# Nanobody variants against a bacterial DUF2442 domain-containing protein

Target, a bacterial DUF2442 domain-containing protein: MNYLPQVVEAHHISGFIVSTRFDDGTEKCIDISQWFKGPVFAPLKDLKLFKKLFVEAGTLAWPNGVDIAPEALYAAREATKKRHNKPSQRTRPKAARR

Starting nanobody, numbered sequentially along the chain: EVQLVESGGGLVQPGRSLTLSCAASGSVSSGRVMGWYRQAPGKQRELVAAIQGGVTDYADSVKGRFTISRDNAKNSIYLQMNSLRPEDTALYYCARIRLGSPDAAYWGQGTQVTVSS

Co-folded model of the target and the binder:
């Protein structure tokens, strides 16, 4: 049985990061800019166009006719988890200074 | 789901013209990014021309000589190749170009163009 992932829902988060949910229940935040190679895809660097993304035919698509392979979204590394966070400088107890 | 069949290749002398055709099966909307790639023996596949909603783009090596066009009623795209040179010799592929594919495309079977005196 071959499973091909299908995007069922997607939302713009910030920059070029999109939250996606697939038909198997997987949810991921993905930075789409990793695929902006060459001049054909350069219009997506305009955030006004990029934010107009929608789901069509099981994947992300944009009004200018660009879309993305859903298997690439499914295999992609998640974008935002590692940002997290530097530890606050305040986490260190300051008992020595009190 | 989309199958692409290229045709129109052949052996021609330098300076002559050919028109390549690509017939798509299945639904290919006029808004999709489509294009032509080519691969010469021993070389990497390269993008030759792309069309997206009426907007076209070309590799520098073919600009001014090649023209891509689309006929949505026939679900087809075309590559008019004028002033052919020996370095245009390659297997030419029609492709639907998408973000995230390994080569940003799904490939057709290819049609051979050979330019030789």
């Amino acid at each position: 049985m071959n499973y091909l992932p299908q995007v069922v829902e997607a939302h713009h988060i910030s920059g070029f990061i999109v939250s996606t949910r697939f038909d198997d229940g997987t949810e991921k935040c993905i930075d789409i800019s990793q695929w902006f190679k060459g001049p054909v895809f350069a219009p997506l660097k305009d955030l006004k166009l990029f934010k107009k993304l929608f789901v069509e035919a099981g994947t992300l698509a944009w009004p200018n006719g660009v879309d993305i392979a859903p298997e690439a979204l499914y295999a992609a590394r998640e974008a935002t988890k590692k940002r997290h966070n530097k530890p606050s400088q305040r986490t260190r107890p300051k008992a020595a200074r009190r | 789901e989309v199958q692409l069949v290229e045709s129109g290749g052949g052996l021609v002398q330098p300076g002559r013209s050919l028109t390549l055709s690509c017939a798509a099966s299945g639904s290919v909307s006029s808004g999709r990014v489509m294009g032509w790639y080519r691969q010469a023996p021993g070389k990497q596949r390269e993008l030759v021309a792309a069309i997206q909603g009426g907007v076209t783009d070309y590799a520098d090596s073919v600009k001014g000589r090649f023209t891509i066009s689309r006929d949505n009623a026939k679900n087809s795209i075309y590559l008019q190749m004028n002033s052919l040179r020996p370095e245009d010799t390659a297997l030419y592929y029609c492709a639907r170009i998408r973000l995230g594919s390994p080569d940003a495309a799904y490939w057709g079977q290819g049609t051979q163009v050979t330019v030789s005196s």

Every structure here is computed, and every gain, loss or tie is an estimate rather than a measurement.

1. The swap D57→S in the binder's CDR2 has a neutral predicted effect. D57 rests against target P39, whereas serine makes no lasting contact with the target. The aspartate therefore seems to contribute little, and the starting design remains the baseline.

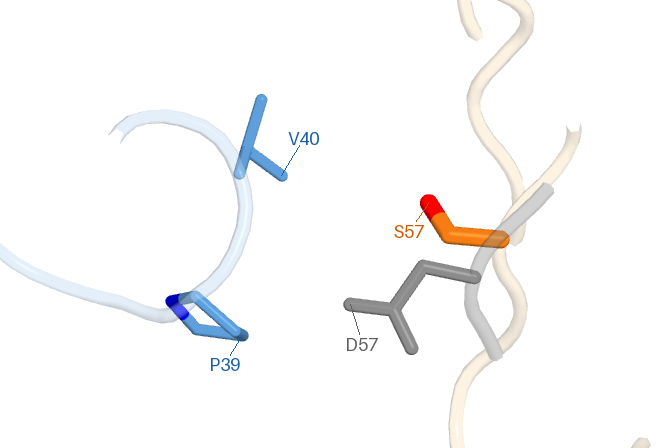
D57→S near target P39 and V40, with the old side chain gray, the new one orange and target residues blue. The close-ups each come from a single predicted structure, whose polar contacts are dashed; the description keeps to bonds found in a majority of the models.

2. V33→Y in CDR1 is expected to reduce affinity. The valine sits against target V40, but the tyrosine candidate cannot be placed reliably. The ring may be too large for the space, though there are no dependable contacts to confirm this. Valine stays.

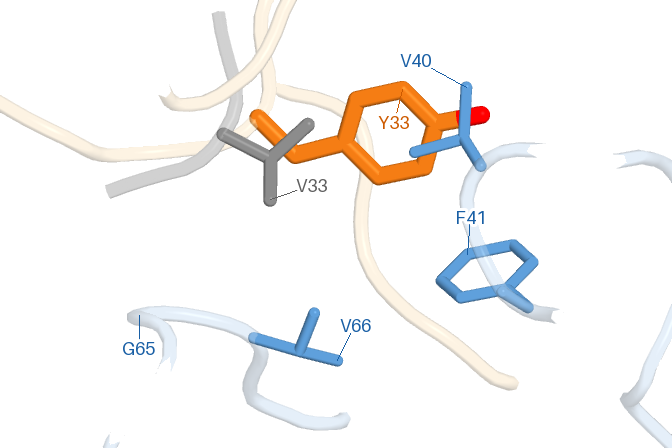
V33→Y with target V40, F41, G65 and V66.

3. With V55→I in CDR2, the nanobody is more likely to bind, by the model. Valine has no consistent partner, while isoleucine lies against target P39, V40 and P43. The extra carbon plausibly brings this nonpolar patch within reach. This candidate becomes the baseline.

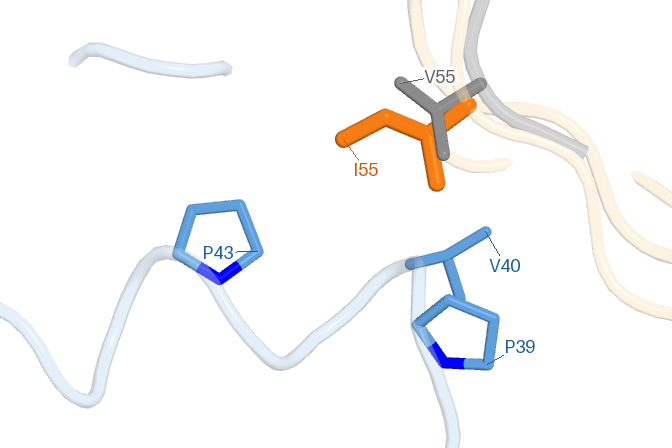
V55→I with target P39, V40 and P43, the old binder laid onto the new pose.

4. For R98→G in CDR3, the predicted effect is strongly negative. Arginine lies along target D67, I68 and A69 and forms a salt bridge with D67, whereas glycine yields no trustworthy arrangement. Removing the side chain probably costs packing and may loosen the loop. The swap is dropped.

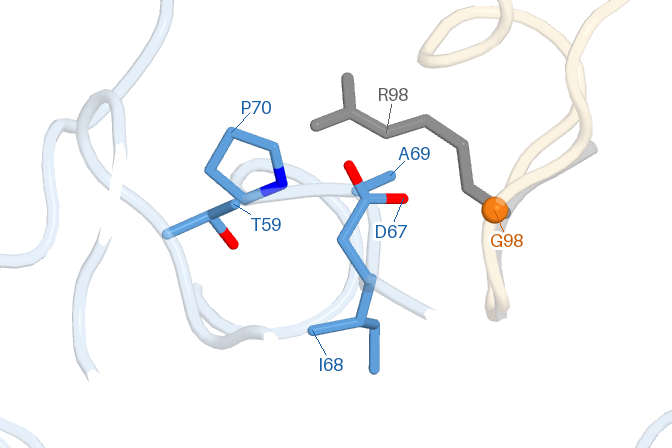
R98→G with target T59, D67, I68, A69 and P70.

5. D57→E in CDR2 is expected to enhance affinity. Aspartate meets only target P39, but glutamate spreads over G38, P39 and V40 and hydrogen-bonds to the V40 backbone. The charge is the same, so the gain likely comes from a longer reach to the backbone NH. E57 joins I55 in the baseline.

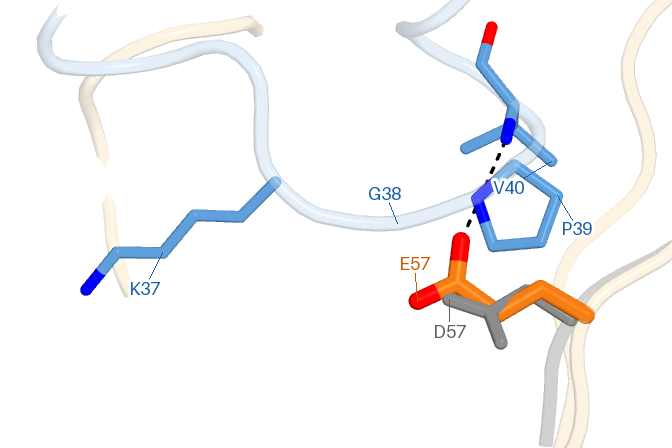
D57→E with target K37, G38, P39 and V40.

6. The candidate with S101→I in CDR3 is less likely to bind, by the model. Serine only grazes target A69, and isoleucine settles against it. That closer contact does not explain the decline. The baseline keeps serine.

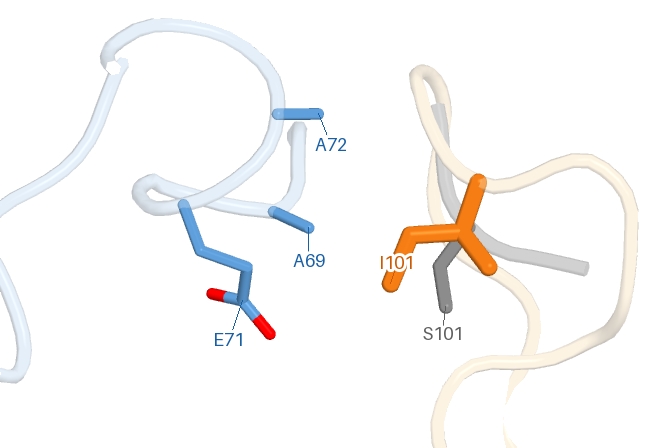
S101→I with target A69, E71 and A72.

7. Q52→L in CDR2 and R98→F in CDR3 together have a positive predicted effect. Q52 contacts target V40 and V66 and hydrogen-bonds to the N64 backbone; leucine gives up that bond and lies against V40, N64 and G65. F98 covers target D67, I68 and A69 as arginine does, without the salt bridge. Binder R32 also gains a hydrogen bond to the backbone of target G65. The lost polar bonds appear replaceable, but neither swap can be credited alone. Both enter the baseline.

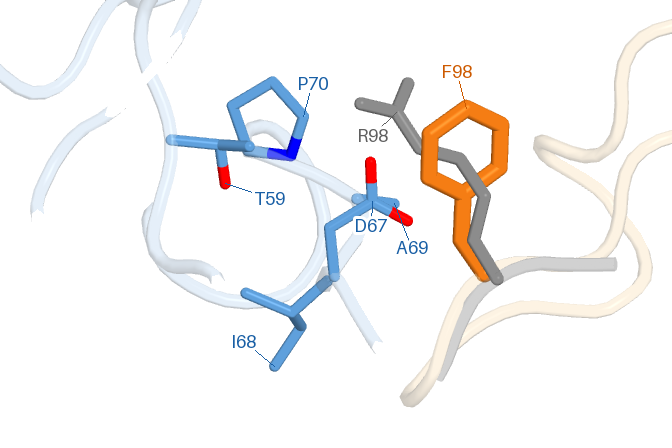
R98→F with target T59, D67, I68, A69 and P70.

8. Pairing E57→F in CDR2 with F98→Y in CDR3 is expected to reduce affinity sharply. F57 still meets target P39 and V40, but loses G38 and the backbone hydrogen bond. Y98 keeps the partners of F98, while binder L52 loses contact with target V40. The missing hydrogen bond is a plausible cause, although the tyrosine hydroxyl may also matter. Neither swap is kept.

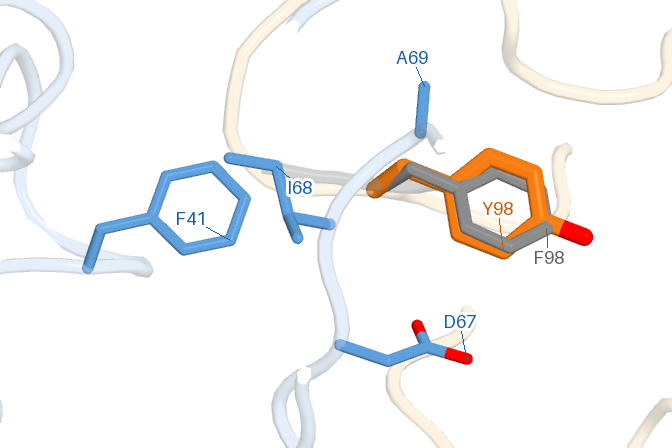
F98→Y with target F41, D67, I68 and A69.

9. With E57→V in CDR2 and L99→F in CDR3, the nanobody is far less likely to bind, by the model. In the baseline, L99 nestles among target W35, F36, F41, W62, V66 and I68, and its backbone hydrogen-bonds to those of D67 and A69. The candidate has no reliable modelled placement. Valine cannot supply the side-chain hydrogen bond of E57, and phenylalanine may fit the hydrophobic pocket poorly, so either could be responsible. Both are set aside.

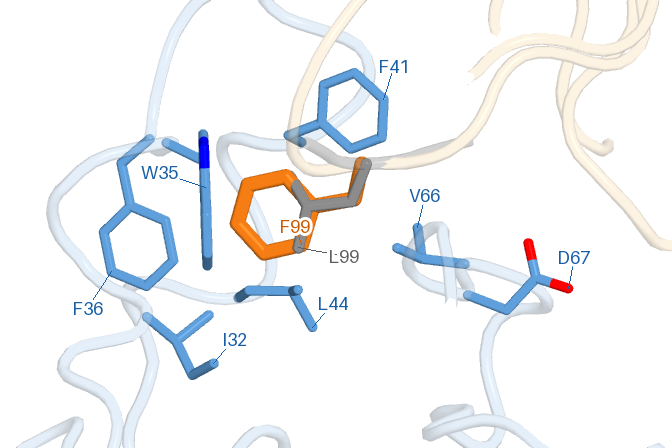
L99→F with target I32, W35, F36, F41, L44, V66 and D67.

10. I51→V in CDR2 is expected to leave affinity about the same. Both residues merely brush target V40, so trimming a carbon probably changes little at the interface. The baseline retains isoleucine.

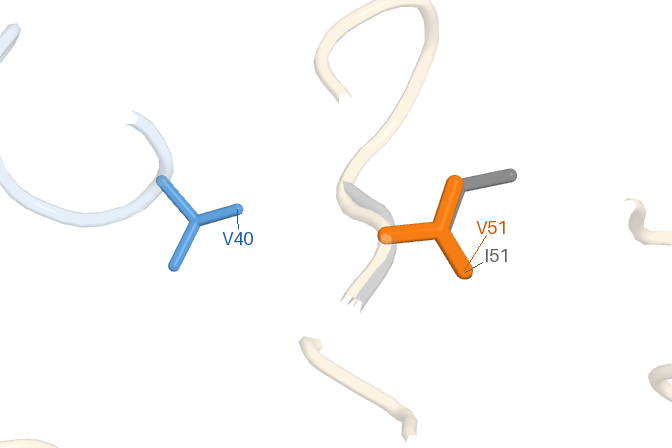
I51→V with target V40.

11. The predicted effect of R32→Y in CDR1 is strongly negative. Arginine forms salt bridges with target E56 and D67, rests on G65 and hydrogen-bonds to its backbone. Tyrosine only leans on D67, and binder E57 loses its packing against target V40. This acidic patch appears to need a positive charge, and R32 stays.

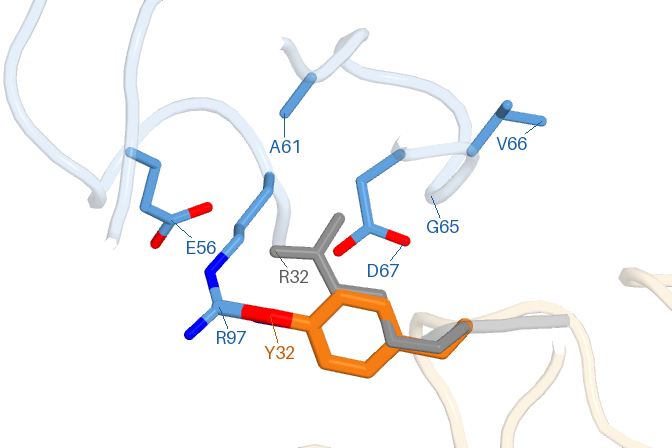
R32→Y with target E56, A61, G65, V66, D67 and R97.

12. L99→Y in CDR3 is expected to reduce affinity greatly. Leucine fills the target's hydrophobic pocket, while the tyrosine candidate's position is too uncertain to assign contacts. A rigid ring with a polar tip may be hard to bury there. The baseline is unchanged.

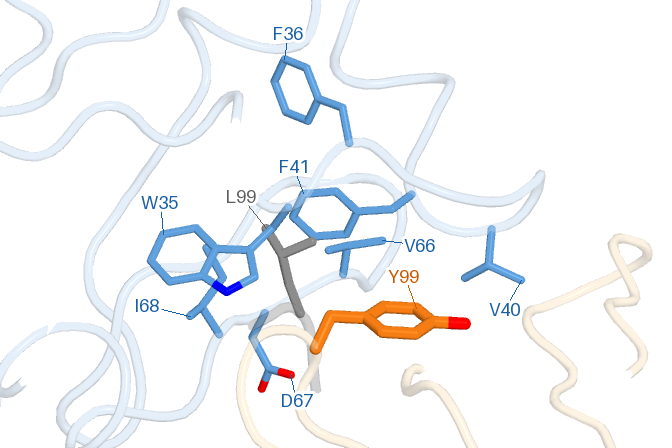
L99→Y with target W35, F36, V40, F41, V66, D67 and I68.

13. L99→W, at the same position, makes the nanobody much less likely to bind, by the model. Tryptophan keeps leucine's partners and backbone bonds, adds target I32 and L44, and hydrogen-bonds to the W35 backbone. Elsewhere, binder E57 loses its packing on target V40. The pocket contacts alone do not explain the drop; the bulky ring may shift how the rest of the binder sits. Leucine is retained.

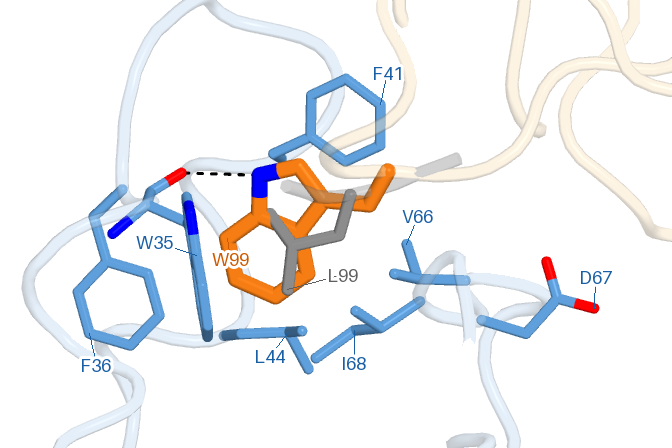
L99→W with target W35, F36, F41, L44, V66, D67 and I68.

14. For S101→T in CDR3, the predicted effect is neutral. Serine skims target A69, and threonine makes similarly faint contact with A69 and A72. A small polar residue seems sufficient at this edge of the interface, and the baseline keeps serine.

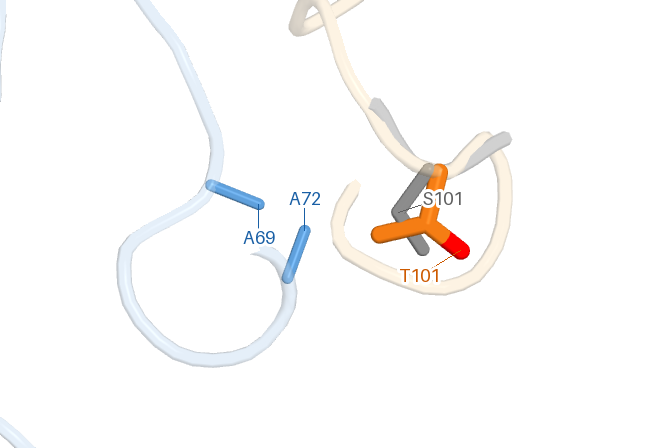
S101→T with target A69 and A72.

15. R96→N in CDR3 is expected to reduce affinity. Arginine forms a salt bridge with target D67, while the shorter, neutral asparagine finds no stable partner. Binder R32 also loses its salt bridge to target E56 and its hydrogen bond to the G65 backbone, suggesting that the arginines work as a network. R96 stays.

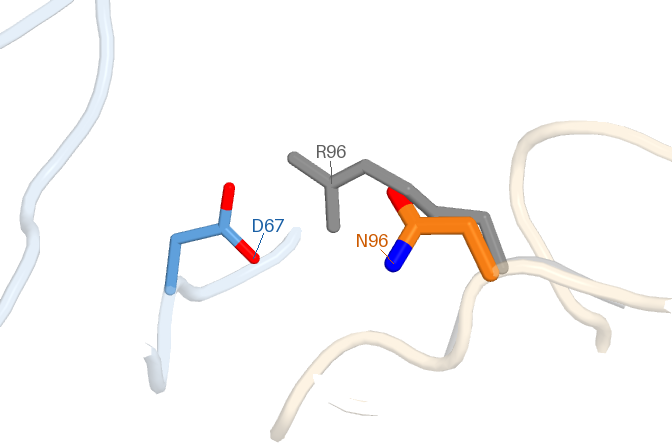
R96→N with target D67.

16. The candidate carrying E57→R in CDR2 is far less likely to bind, by the model. Arginine holds on to target P39 alone, losing G38, V40 and the backbone hydrogen bond. Binder R32 also loses its salt bridge with target D67. Arginine's side chain cannot accept a bond from a backbone NH, which probably accounts for part of the loss. Glutamate is kept.

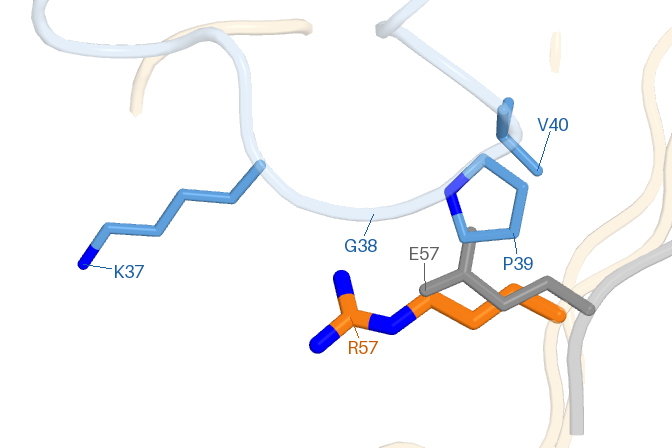
E57→R with target K37, G38, P39 and V40.

17. L99→V in CDR3 has a strongly negative predicted effect. Valine preserves the backbone bonds and still meets target W35, F41 and I68, but no longer reaches F36, W62 or V66. Binder E57 also loses its packing against target V40. The shorter side chain likely leaves the pocket underfilled, and the swap is dropped.

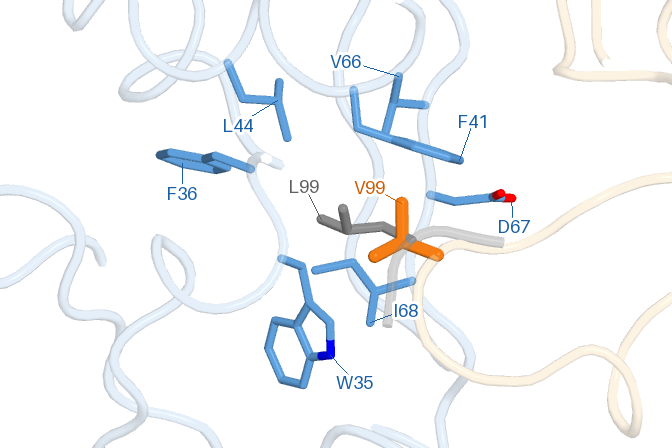
L99→V with target W35, F36, F41, L44, V66, D67 and I68.

18. I55→M in CDR2 is expected to reduce affinity. Methionine keeps target P39 and P43 but loses V40. Isoleucine's combination of reach and branching may suit the patch better than a flexible, unbranched chain. I55 remains.

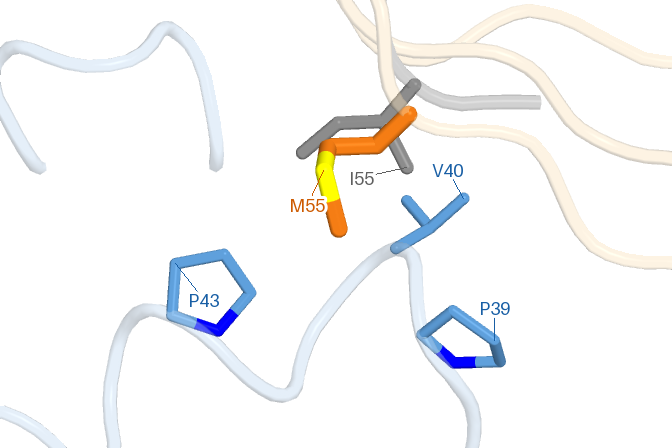
I55→M with target P39, V40 and P43.

The best design overall is candidate 7, which carries Q52→L, V55→I, D57→E and R98→F: EVQLVESGGGLVQPGRSLTLSCAASGSVSSGRVMGWYRQAPGKQRELVAAILGGITEYADSVKGRFTISRDNAKNSIYLQMNSLRPEDTALYYCARIFLGSPDAAYWGQGTQVTVSS

By the model, it is far more likely to bind than the starting nanobody, and its interface is predicted with moderate confidence.

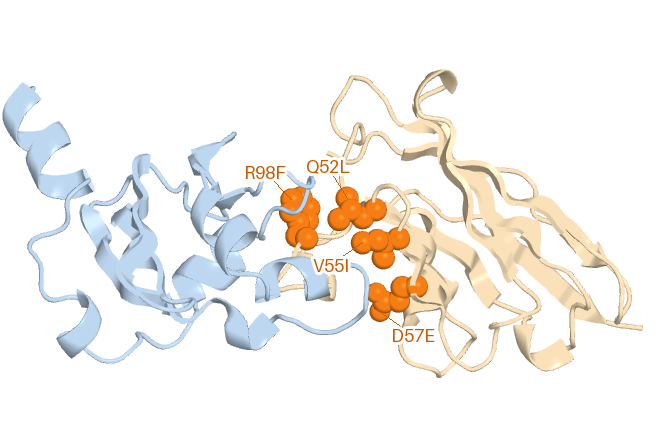
The whole final complex, with the target pale blue, the binder pale orange and side chains that differ from the start as orange spheres.

The predictions favor a binder that fits the target's hydrophobic pocket and complements the acidic patch beside it. Leucine at binder position 99 suits the pocket, with its backbone bonded to target D67 and A69. Arginines at binder positions 32 and 96 pair with target D67, and R32 also reaches target E56.

Around target P39 and V40, the predictions prefer a branched, nonpolar isoleucine at binder position 55 and a glutamate at 57 that can reach the backbone. Binder L52 and F98 are favored as a pair, with F98 covering target D67 to A69. Binder V33 and I97 add nonpolar contact with target F41, as binder A50 does with target V40.

On the binder, the predictions argue against valine or aromatic rings at 99, loss of either arginine at 32 or 96, a positive charge at 57, glycine at 98, tyrosine at 33, methionine at 55 and isoleucine at 101. Conservative swaps at 51 and 101 make little difference. Added contact alone does not ensure better predicted affinity, as tryptophan at 99 and isoleucine at 101 both show.